Substitutions in an antibody Fv against a phage tail assembly protein

The target is a phage tail assembly protein from Pseudomonadota, possibly a single domain of it.

Target sequence: MTKPIKQIASVTLEAPVIRGEQTIEVVELRRPQAGELRGLSLSDLLNMEVTAVIKLLPRISTPALLEQEVAALEPQDLVSIAAEIAGFLLPKSALEAGFQTA

Starting Fv: VH: DVKLQESGGGSVKLGGSLKLSCVVSGFTFRFKTMSWVRQTPEKRLELVAVINYDGSKKYYPDNVKGRFTISRDNAENTLYLQMSSLKSEDTALYYCARSRGPFTDMDYWGQGTSVTVSS VL: DIQLTQSPASLAVSLGQRATISCRASQSITYLDLDFLHWYQHKPGQPPKLLIKYATELESGVPARFSGSGSGTDFTLNIHPVEEEDTATYYCQHTLKLPFTFGGGTKLEIK

The two are predicted to dock like this:
Amino acid sequence: MTKPIKQIASVTLEAPVIRGEQTIEVVELRRPQAGELRGLSLSDLLNMEVTAVIKLLPRISTPALLEQEVAALEPQDLVSIAAEIAGFLLPKSALEAGFQTA
Amino acid sequence: DVKLQESGGGSVKLGGSLKLSCVVSGFTFRFKTMSWVRQTPEKRLELVAVINYDGSKKYYPDNVKGRFTISRDNAENTLYLQMSSLKSEDTALYYCARSRGPFTDMDYWGQGTSVTVSS
Amino acid sequence: DIQLTQSPASLAVSLGQRATISCRASQSITYLDLDFLHWYQHKPGQPPKLLIKYATELESGVPARFSGSGSGTDFTLNIHPVEEEDTATYYCQHTLKLPFTFGGGTKLEIK
């Protein structure tokens, strides 16, 4: 018996993305499908490599971020997003027997 | 330039307590997953604790759960291990180790700090 | 827990020859076509050093004479040609699920 697999994560940006008159303060991330991972190294995503995150994020974010917007994110926001992406790619067994809340 | 330096080891009696520190430099500490790994006198390596980048998630194997606490101070670039109710089996060389993500390899390790638990 | 069994426990290899070290997992450590198996070198008086990540990926700065192969439950570290500086104990580790565990180590000596 397994817990439901998380499909969506939300990240509140420390530094909002400004797009003309629009301000993006929260980015929703969805669990990537296999086609969305095409051309990306899973090991790079798990290791939170910046280049891999920059390429994936436009494919799975709502609102859909542009690559130049992702590249301009503050480092702490990029790390928060990369951590959520890595969590989507972790084995189901890790989610069931993994980290404990402090 | 990446450096991890453990300290705080020593000799302690059964049931005693000890707090280990690991001071780091050469990388952005608040972005990394950190672990404590120990090497037993038999030269086995054992995971002792893991903490994610902001400290919100922690892991302890059953043999130390309830006795050991991992924590981090991101402002001071320091990782901690508070050990309590120490047993003879806790005698080991304790390493801190850095990981790029929560389920990734450990790409940098410190020199270790020795803990001896005696009766 | 997933157990890793290394063999041999020790070996002696002539300079310039090939060293082959085996690591076997008690269950598959493959997920999404990625093997969660890593190799470390540990020399006395030094911190452990990452050599190979995800079974086959050479870590930056590690000489190309180190290579990894295998998948599923059976993994191999190869060192060719062996050099004097390779005298060390080698450990495999998995990170598929918690707790992460290590193999028992393989001591390599240059004869």

The site takes in helical residues around L42 to N47 and P75 to A83, then runs from L89 into the C-terminal loop. Binder residues are always labelled heavy or light and numbered sequentially along each chain; unlabelled residues are the target's. Every structure and binding effect here is computed, not measured.

Step 1 makes light Y31I and light Y54N, and predicted binding drops sharply relative to the start. Light Y31 in CDR-L1 lies against L90 and P91, while light Y54 in CDR-L2 rests on S43 and hydrogen-bonds to N47. The variant cannot be placed reliably. Losing aromatic surface is a plausible cause, but the substitutions cannot be separated.

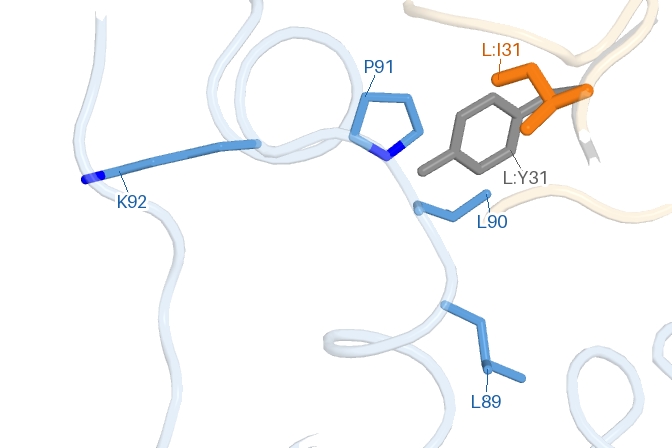
Light Y31I near target L89, L90 and P91, with the old side chain gray, the new one orange and target residues blue. Each close-up shows one of several predicted models, with close polar atoms joined by dashes; the description keeps to bonds found in a majority of the models.

In step 2, with heavy F31V and heavy D105T, the Fv is predicted to bind far worse. Heavy F31 in CDR-H1 covers P75, Q76 and V79, a patch valine may be too short to span. Heavy D105 in CDR-H3 only grazes N47. No dependable complex emerges to show which change matters.

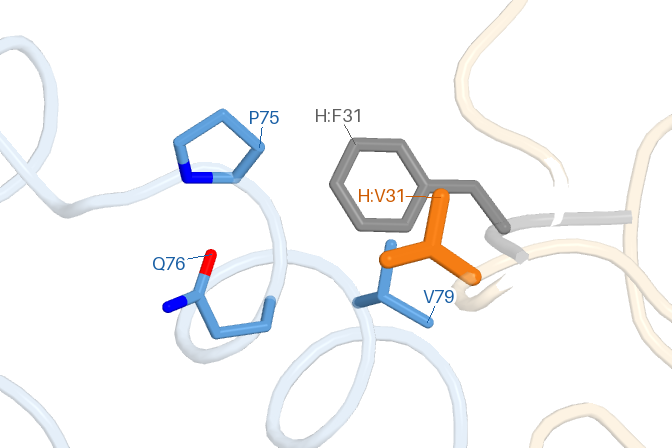
Heavy F31V near target P75, Q76 and V79.

Step 3 is heavy T104I, which is expected to bind far worse than the starting design. This CDR-H3 threonine sits against L46 and N47. Isoleucine only brushes them and L90, although heavy P102 gains contact with A86. A larger side chain with no hydroxyl seems to fit poorly beside the polar N47.

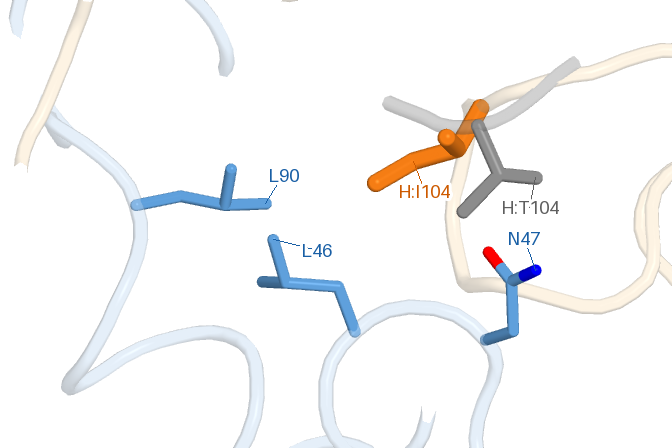
Heavy T104I near target L46, N47 and L90.

Step 4, heavy K58L with heavy G101I, strongly disfavors complex formation in the prediction. Heavy K58 in CDR-H2 forms a main-chain hydrogen bond with Q100, and heavy G101 in CDR-H3 lies just within reach of L46 and M48. A branched residue might restrict the loop where glycine allows flexibility, but the variant has no reliable pose to check this against.

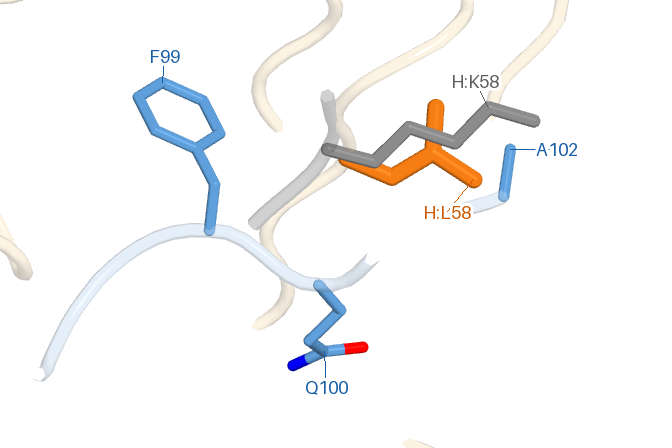
Heavy K58L near target F99, Q100 and A102.

In step 5 the Fv acquires light Y31H, and the complex is predicted to be more stable. Histidine keeps tyrosine's contacts with L90 and P91 and adds a hydrogen bond to the L89 backbone. Light L32 also reaches L89, and light Y54 reaches L46. The smaller ring probably supplies a well-placed donor while preserving a flat packing surface. This becomes the current lead.

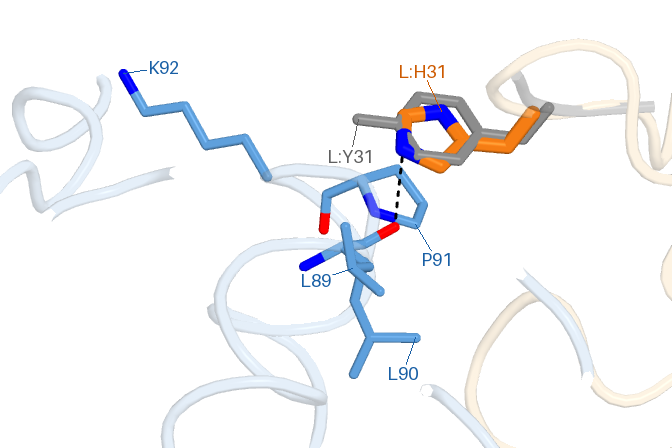
Light Y31H near target L89, L90 and P91.

Step 6, light L98V, appears to have little effect on modelled binding. This CDR-L3 residue touches F99 either way, and valine also meets A97. Either aliphatic side chain seems adequate, and the current lead keeps leucine.

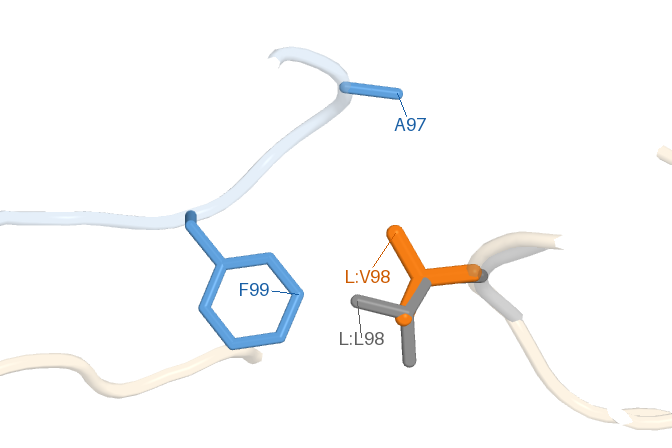
Light L98V near target A97 and F99.

Step 7 is heavy Y53H, and predicted binding goes down. Both rings lie against V79 from CDR-H2, so the contacts do not explain the loss. Histidine's smaller, more polar face may suit a valine neighbor less well. Tyrosine stays.

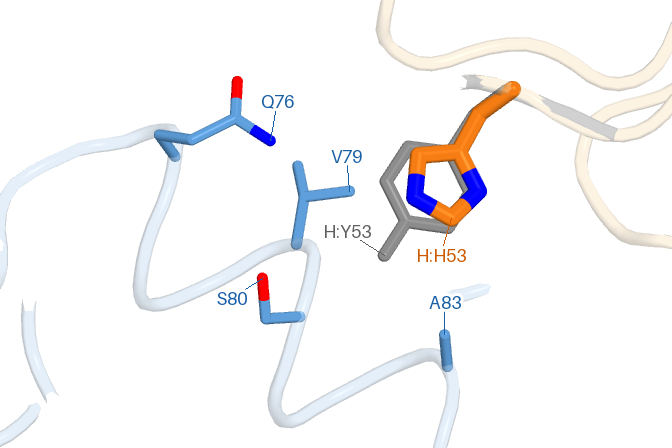
Heavy Y53H near target Q76, V79, S80 and A83.

With heavy K58I and heavy Y59E in step 8, the Fv is expected to bind about as well as before. Heavy position 58 loses its Q100 hydrogen bond and A102 contact and merely skims F99. Its CDR-H2 neighbor, now glutamate, moves from F99 to G98. New contacts from heavy Y53 to A83 and heavy P102 to A86 may compensate. Neither substitution is kept.

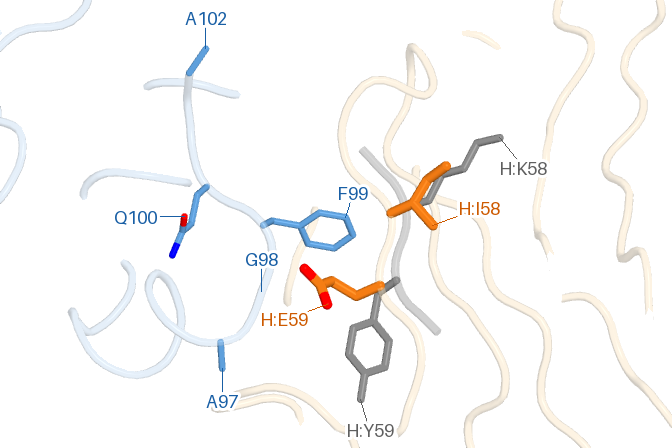
Heavy Y59E and heavy K58I near target G98, F99, Q100 and A102.

Step 9 combines heavy R100P and light L96Y, and this variant is predicted to bind better than the current lead. Each position keeps its partner: N47 for the CDR-H3 proline, P91 for the CDR-L3 tyrosine. Heavy D105 now hydrogen-bonds to N47, light Y54 lies against N47, and light H31 gains a bond to the L90 backbone. Heavy T104 loses L46 and light K97 loses A94. Proline may stiffen its loop, and aromatic rings often stack well on proline, but neither effect is isolated. Both substitutions enter the current lead.

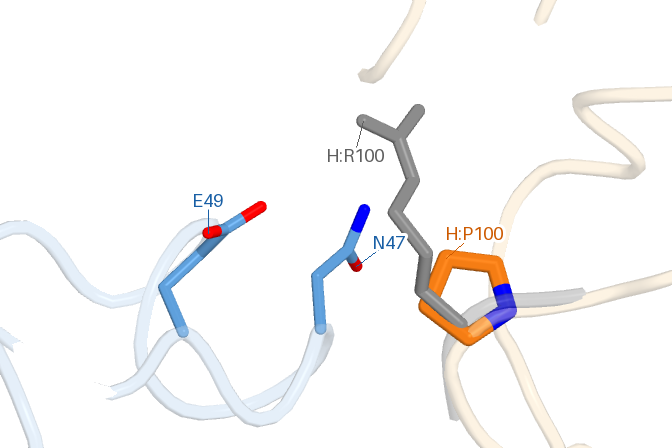
Heavy R100P near target N47 and E49.

Step 10, heavy Y59L with light L34F, is predicted to hinder complex formation severely. In the current lead, heavy Y59 meets F99 and light L34 in CDR-L1 fits against L42 and S43. The variant yields no trustworthy arrangement. Since heavy Y59 was replaced without net cost in step 8, crowding by the new phenylalanine is a suspect, though unproven. Both are dropped.

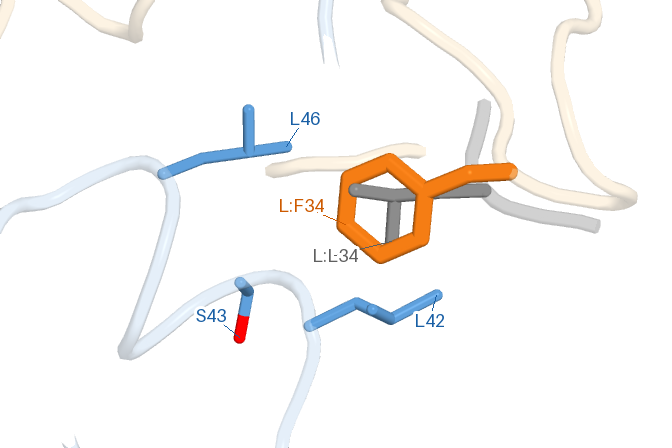
Light L34F near target L42, S43 and L46.

Given heavy R30F and light Y54I in step 11, the modelled complex is less stable. In CDR-H1, phenylalanine settles on Q76 and V79, where arginine only grazed Q76, but heavy F31 loses Q76. Light I54 retains only S43, giving up L46 and N47. The hydrogen bonds from light Y54 and heavy D105 to N47 disappear, as does that from light H31 to L89. These polar losses probably outweigh the added packing, which includes heavy T104 on L46 and light F36 on L90. The current lead stands.

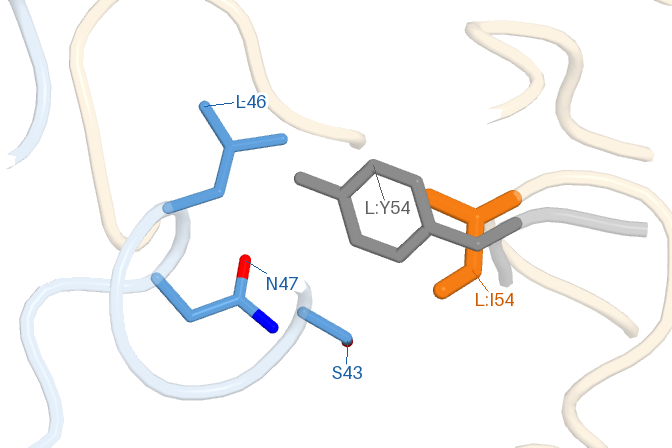
Light Y54I near target S43, L46 and N47.

Step 12, heavy F103S with light E57G, appears to impair predicted binding. Heavy F103 in CDR-H3 bridges L90, A94 and F99, whereas serine reaches only L90. Glycine in CDR-L2 removes the hydrogen bond from light E57 to S43. Either loss could account for the result, and neither change is kept.

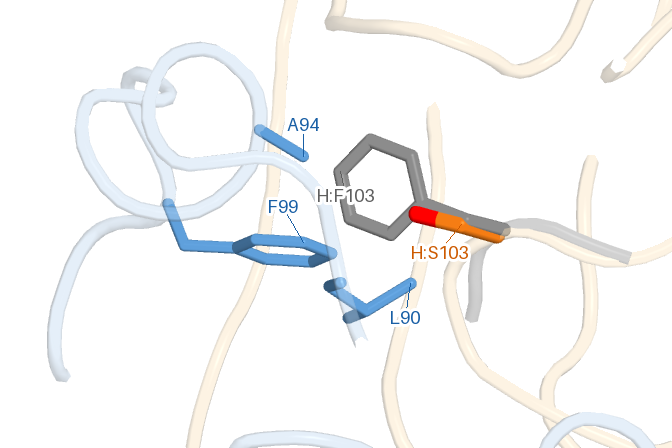
Heavy F103S near target L90, A94 and F99.

Step 13 makes heavy K57S and heavy G101R, with little change in predicted binding. Serine in CDR-H2 still touches F99, and arginine extends to N47, M48 and A83, so glycine is not indispensable there. Heavy N52 gains F99, heavy T104 gains L46 and light F36 gains L90. However, the main-chain bonds from heavy S56 to A102 and heavy K58 to Q100 are lost. The gains and losses seem to cancel, and the current lead is unchanged.

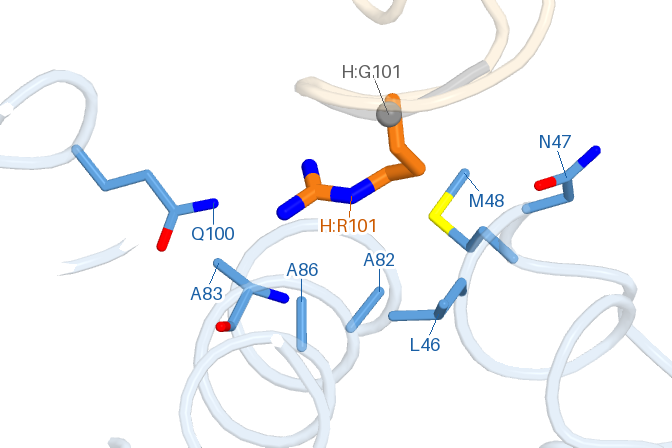
Heavy G101R near target N47, M48 and A83.

With light H31K in step 14, the Fv is expected to bind far worse. Lysine touches P91 but loses the packing against L90 and the hydrogen bonds to the L89 and L90 backbone. It can donate hydrogen bonds, so the position probably depends on histidine's compact, rigid ring as well as its polarity. Histidine stays.

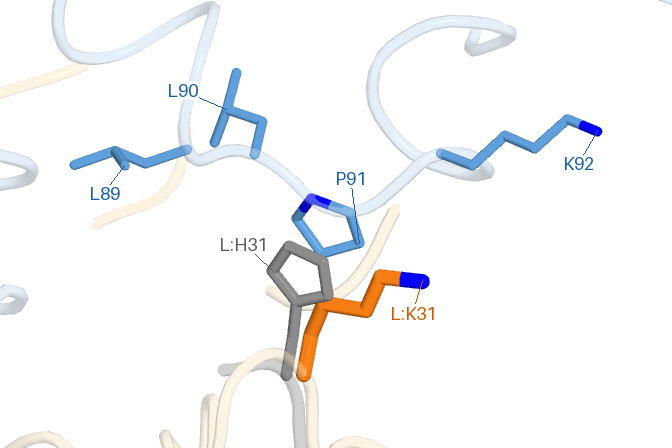
Light H31K near target L89, L90 and P91.

Step 15, heavy S56T with light L32Y, is computed to bind about as well as the current lead. Threonine preserves the CDR-H2 main-chain bond to A102, which needs no particular side chain. Tyrosine in CDR-L1 meets L42 and L89 just as leucine does. Neither is carried forward.

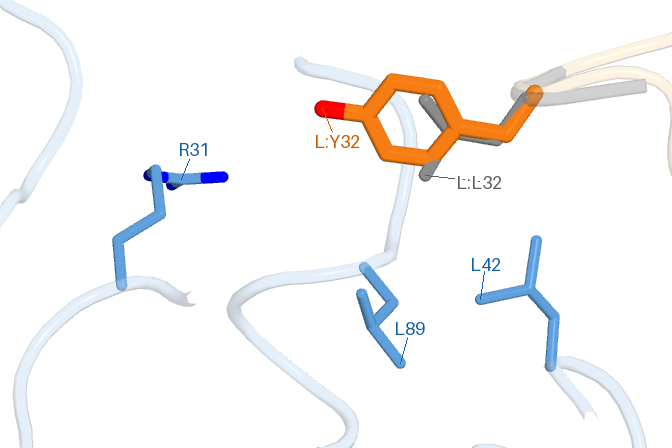
Light L32Y near target R31, L42 and L89.

Step 16, heavy K58I with heavy P102L, favors complex formation in the prediction. This time isoleucine keeps the main-chain bond to Q100 and lies against Q100 and A102. Leucine in CDR-H3 touches F99, as proline did. Heavy Y53 gains A83 and framework heavy Y60 gains Q100, while heavy V50 loses F99 and heavy S56 loses its bond to A102. The target's C-terminal loop may seat better overall. The pair joins the current lead.

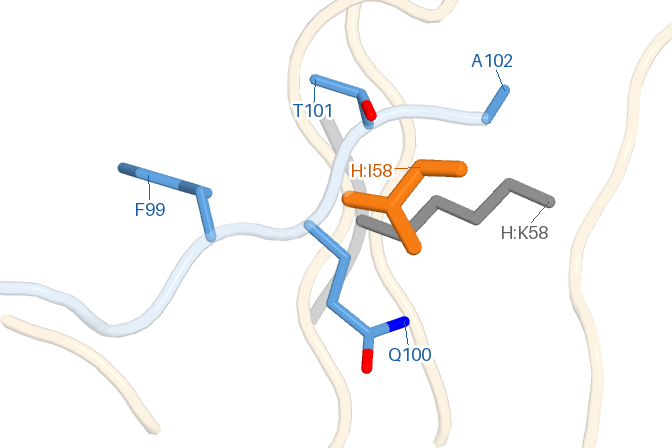
Heavy K58I near target F99, Q100, T101 and A102.

With heavy I58K and heavy D105Q in step 17, the complex is predicted to be about as stable as before. Lysine keeps the Q100 main-chain bond without isoleucine's packing, and glutamine hydrogen-bonds to N47 as aspartate does. Heavy T104 gains L46 while light Y54 loses it. This hints that heavy P102L mattered more in step 16, although heavy D105Q clouds the comparison. The current lead is retained.

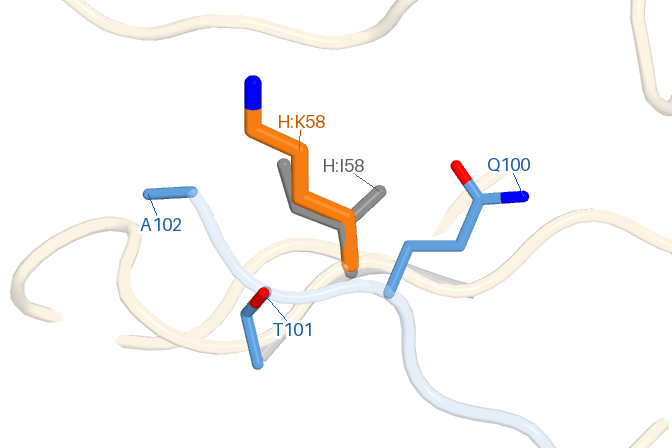
Heavy I58K near target Q100, T101 and A102.

The best design is the one from step 16, carrying heavy K58I, R100P and P102L with light Y31H and L96Y. It has a confidently modelled interface and is predicted to bind far better than the start.

Final Fv: VH: DVKLQESGGGSVKLGGSLKLSCVVSGFTFRFKTMSWVRQTPEKRLELVAVINYDGSKIYYPDNVKGRFTISRDNAENTLYLQMSSLKSEDTALYYCARSPGLFTDMDYWGQGTSVTVSS VL: DIQLTQSPASLAVSLGQRATISCRASQSITHLDLDFLHWYQHKPGQPPKLLIKYATELESGVPARFSGSGSGTDFTLNIHPVEEEDTATYYCQHTYKLPFTFGGGTKLEIK

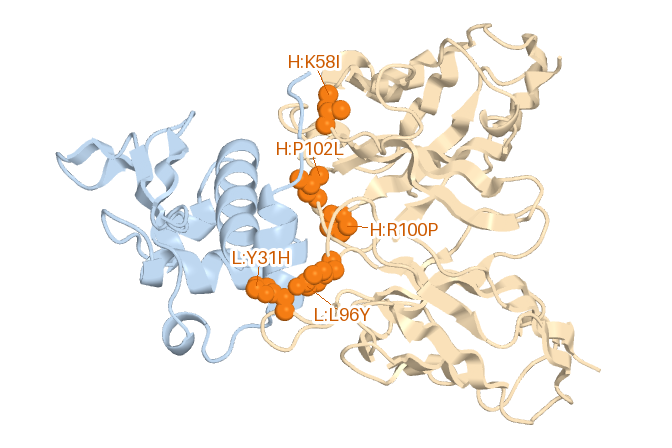
The final complex, with the target pale blue, the binder pale orange and side chains that differ from the start as orange spheres.

The predictions favor hydrophobic cover combined with well-placed hydrogen bonds. The clearest preference is histidine at light 31, lying against L90 and P91 while bonding to the L89 and L90 backbone. Around S43 and N47, the best design uses tyrosine at light 54, glutamate at light 57, a small threonine at heavy 104 and a hydrogen-bonding residue at heavy 105. Aromatic rings at heavy 31 and 53 cover the V79 patch, and heavy F103 spans L90, A94 and F99, with heavy L102 and light L98 also against F99. The CDR-H2 main chain holds Q100 and A102 and accepts some variety in its side chains.

The predictions argue against light H31K, heavy T104I and heavy Y53H, each unfavorable on its own. Evidence from paired substitutions also cautions against removing the rings at light 54, heavy 31 or heavy 103, losing light E57, enlarging light L34 or placing isoleucine at heavy 101. Extra contacts alone do not reliably improve predicted binding, especially when existing hydrogen bonds are lost along the way.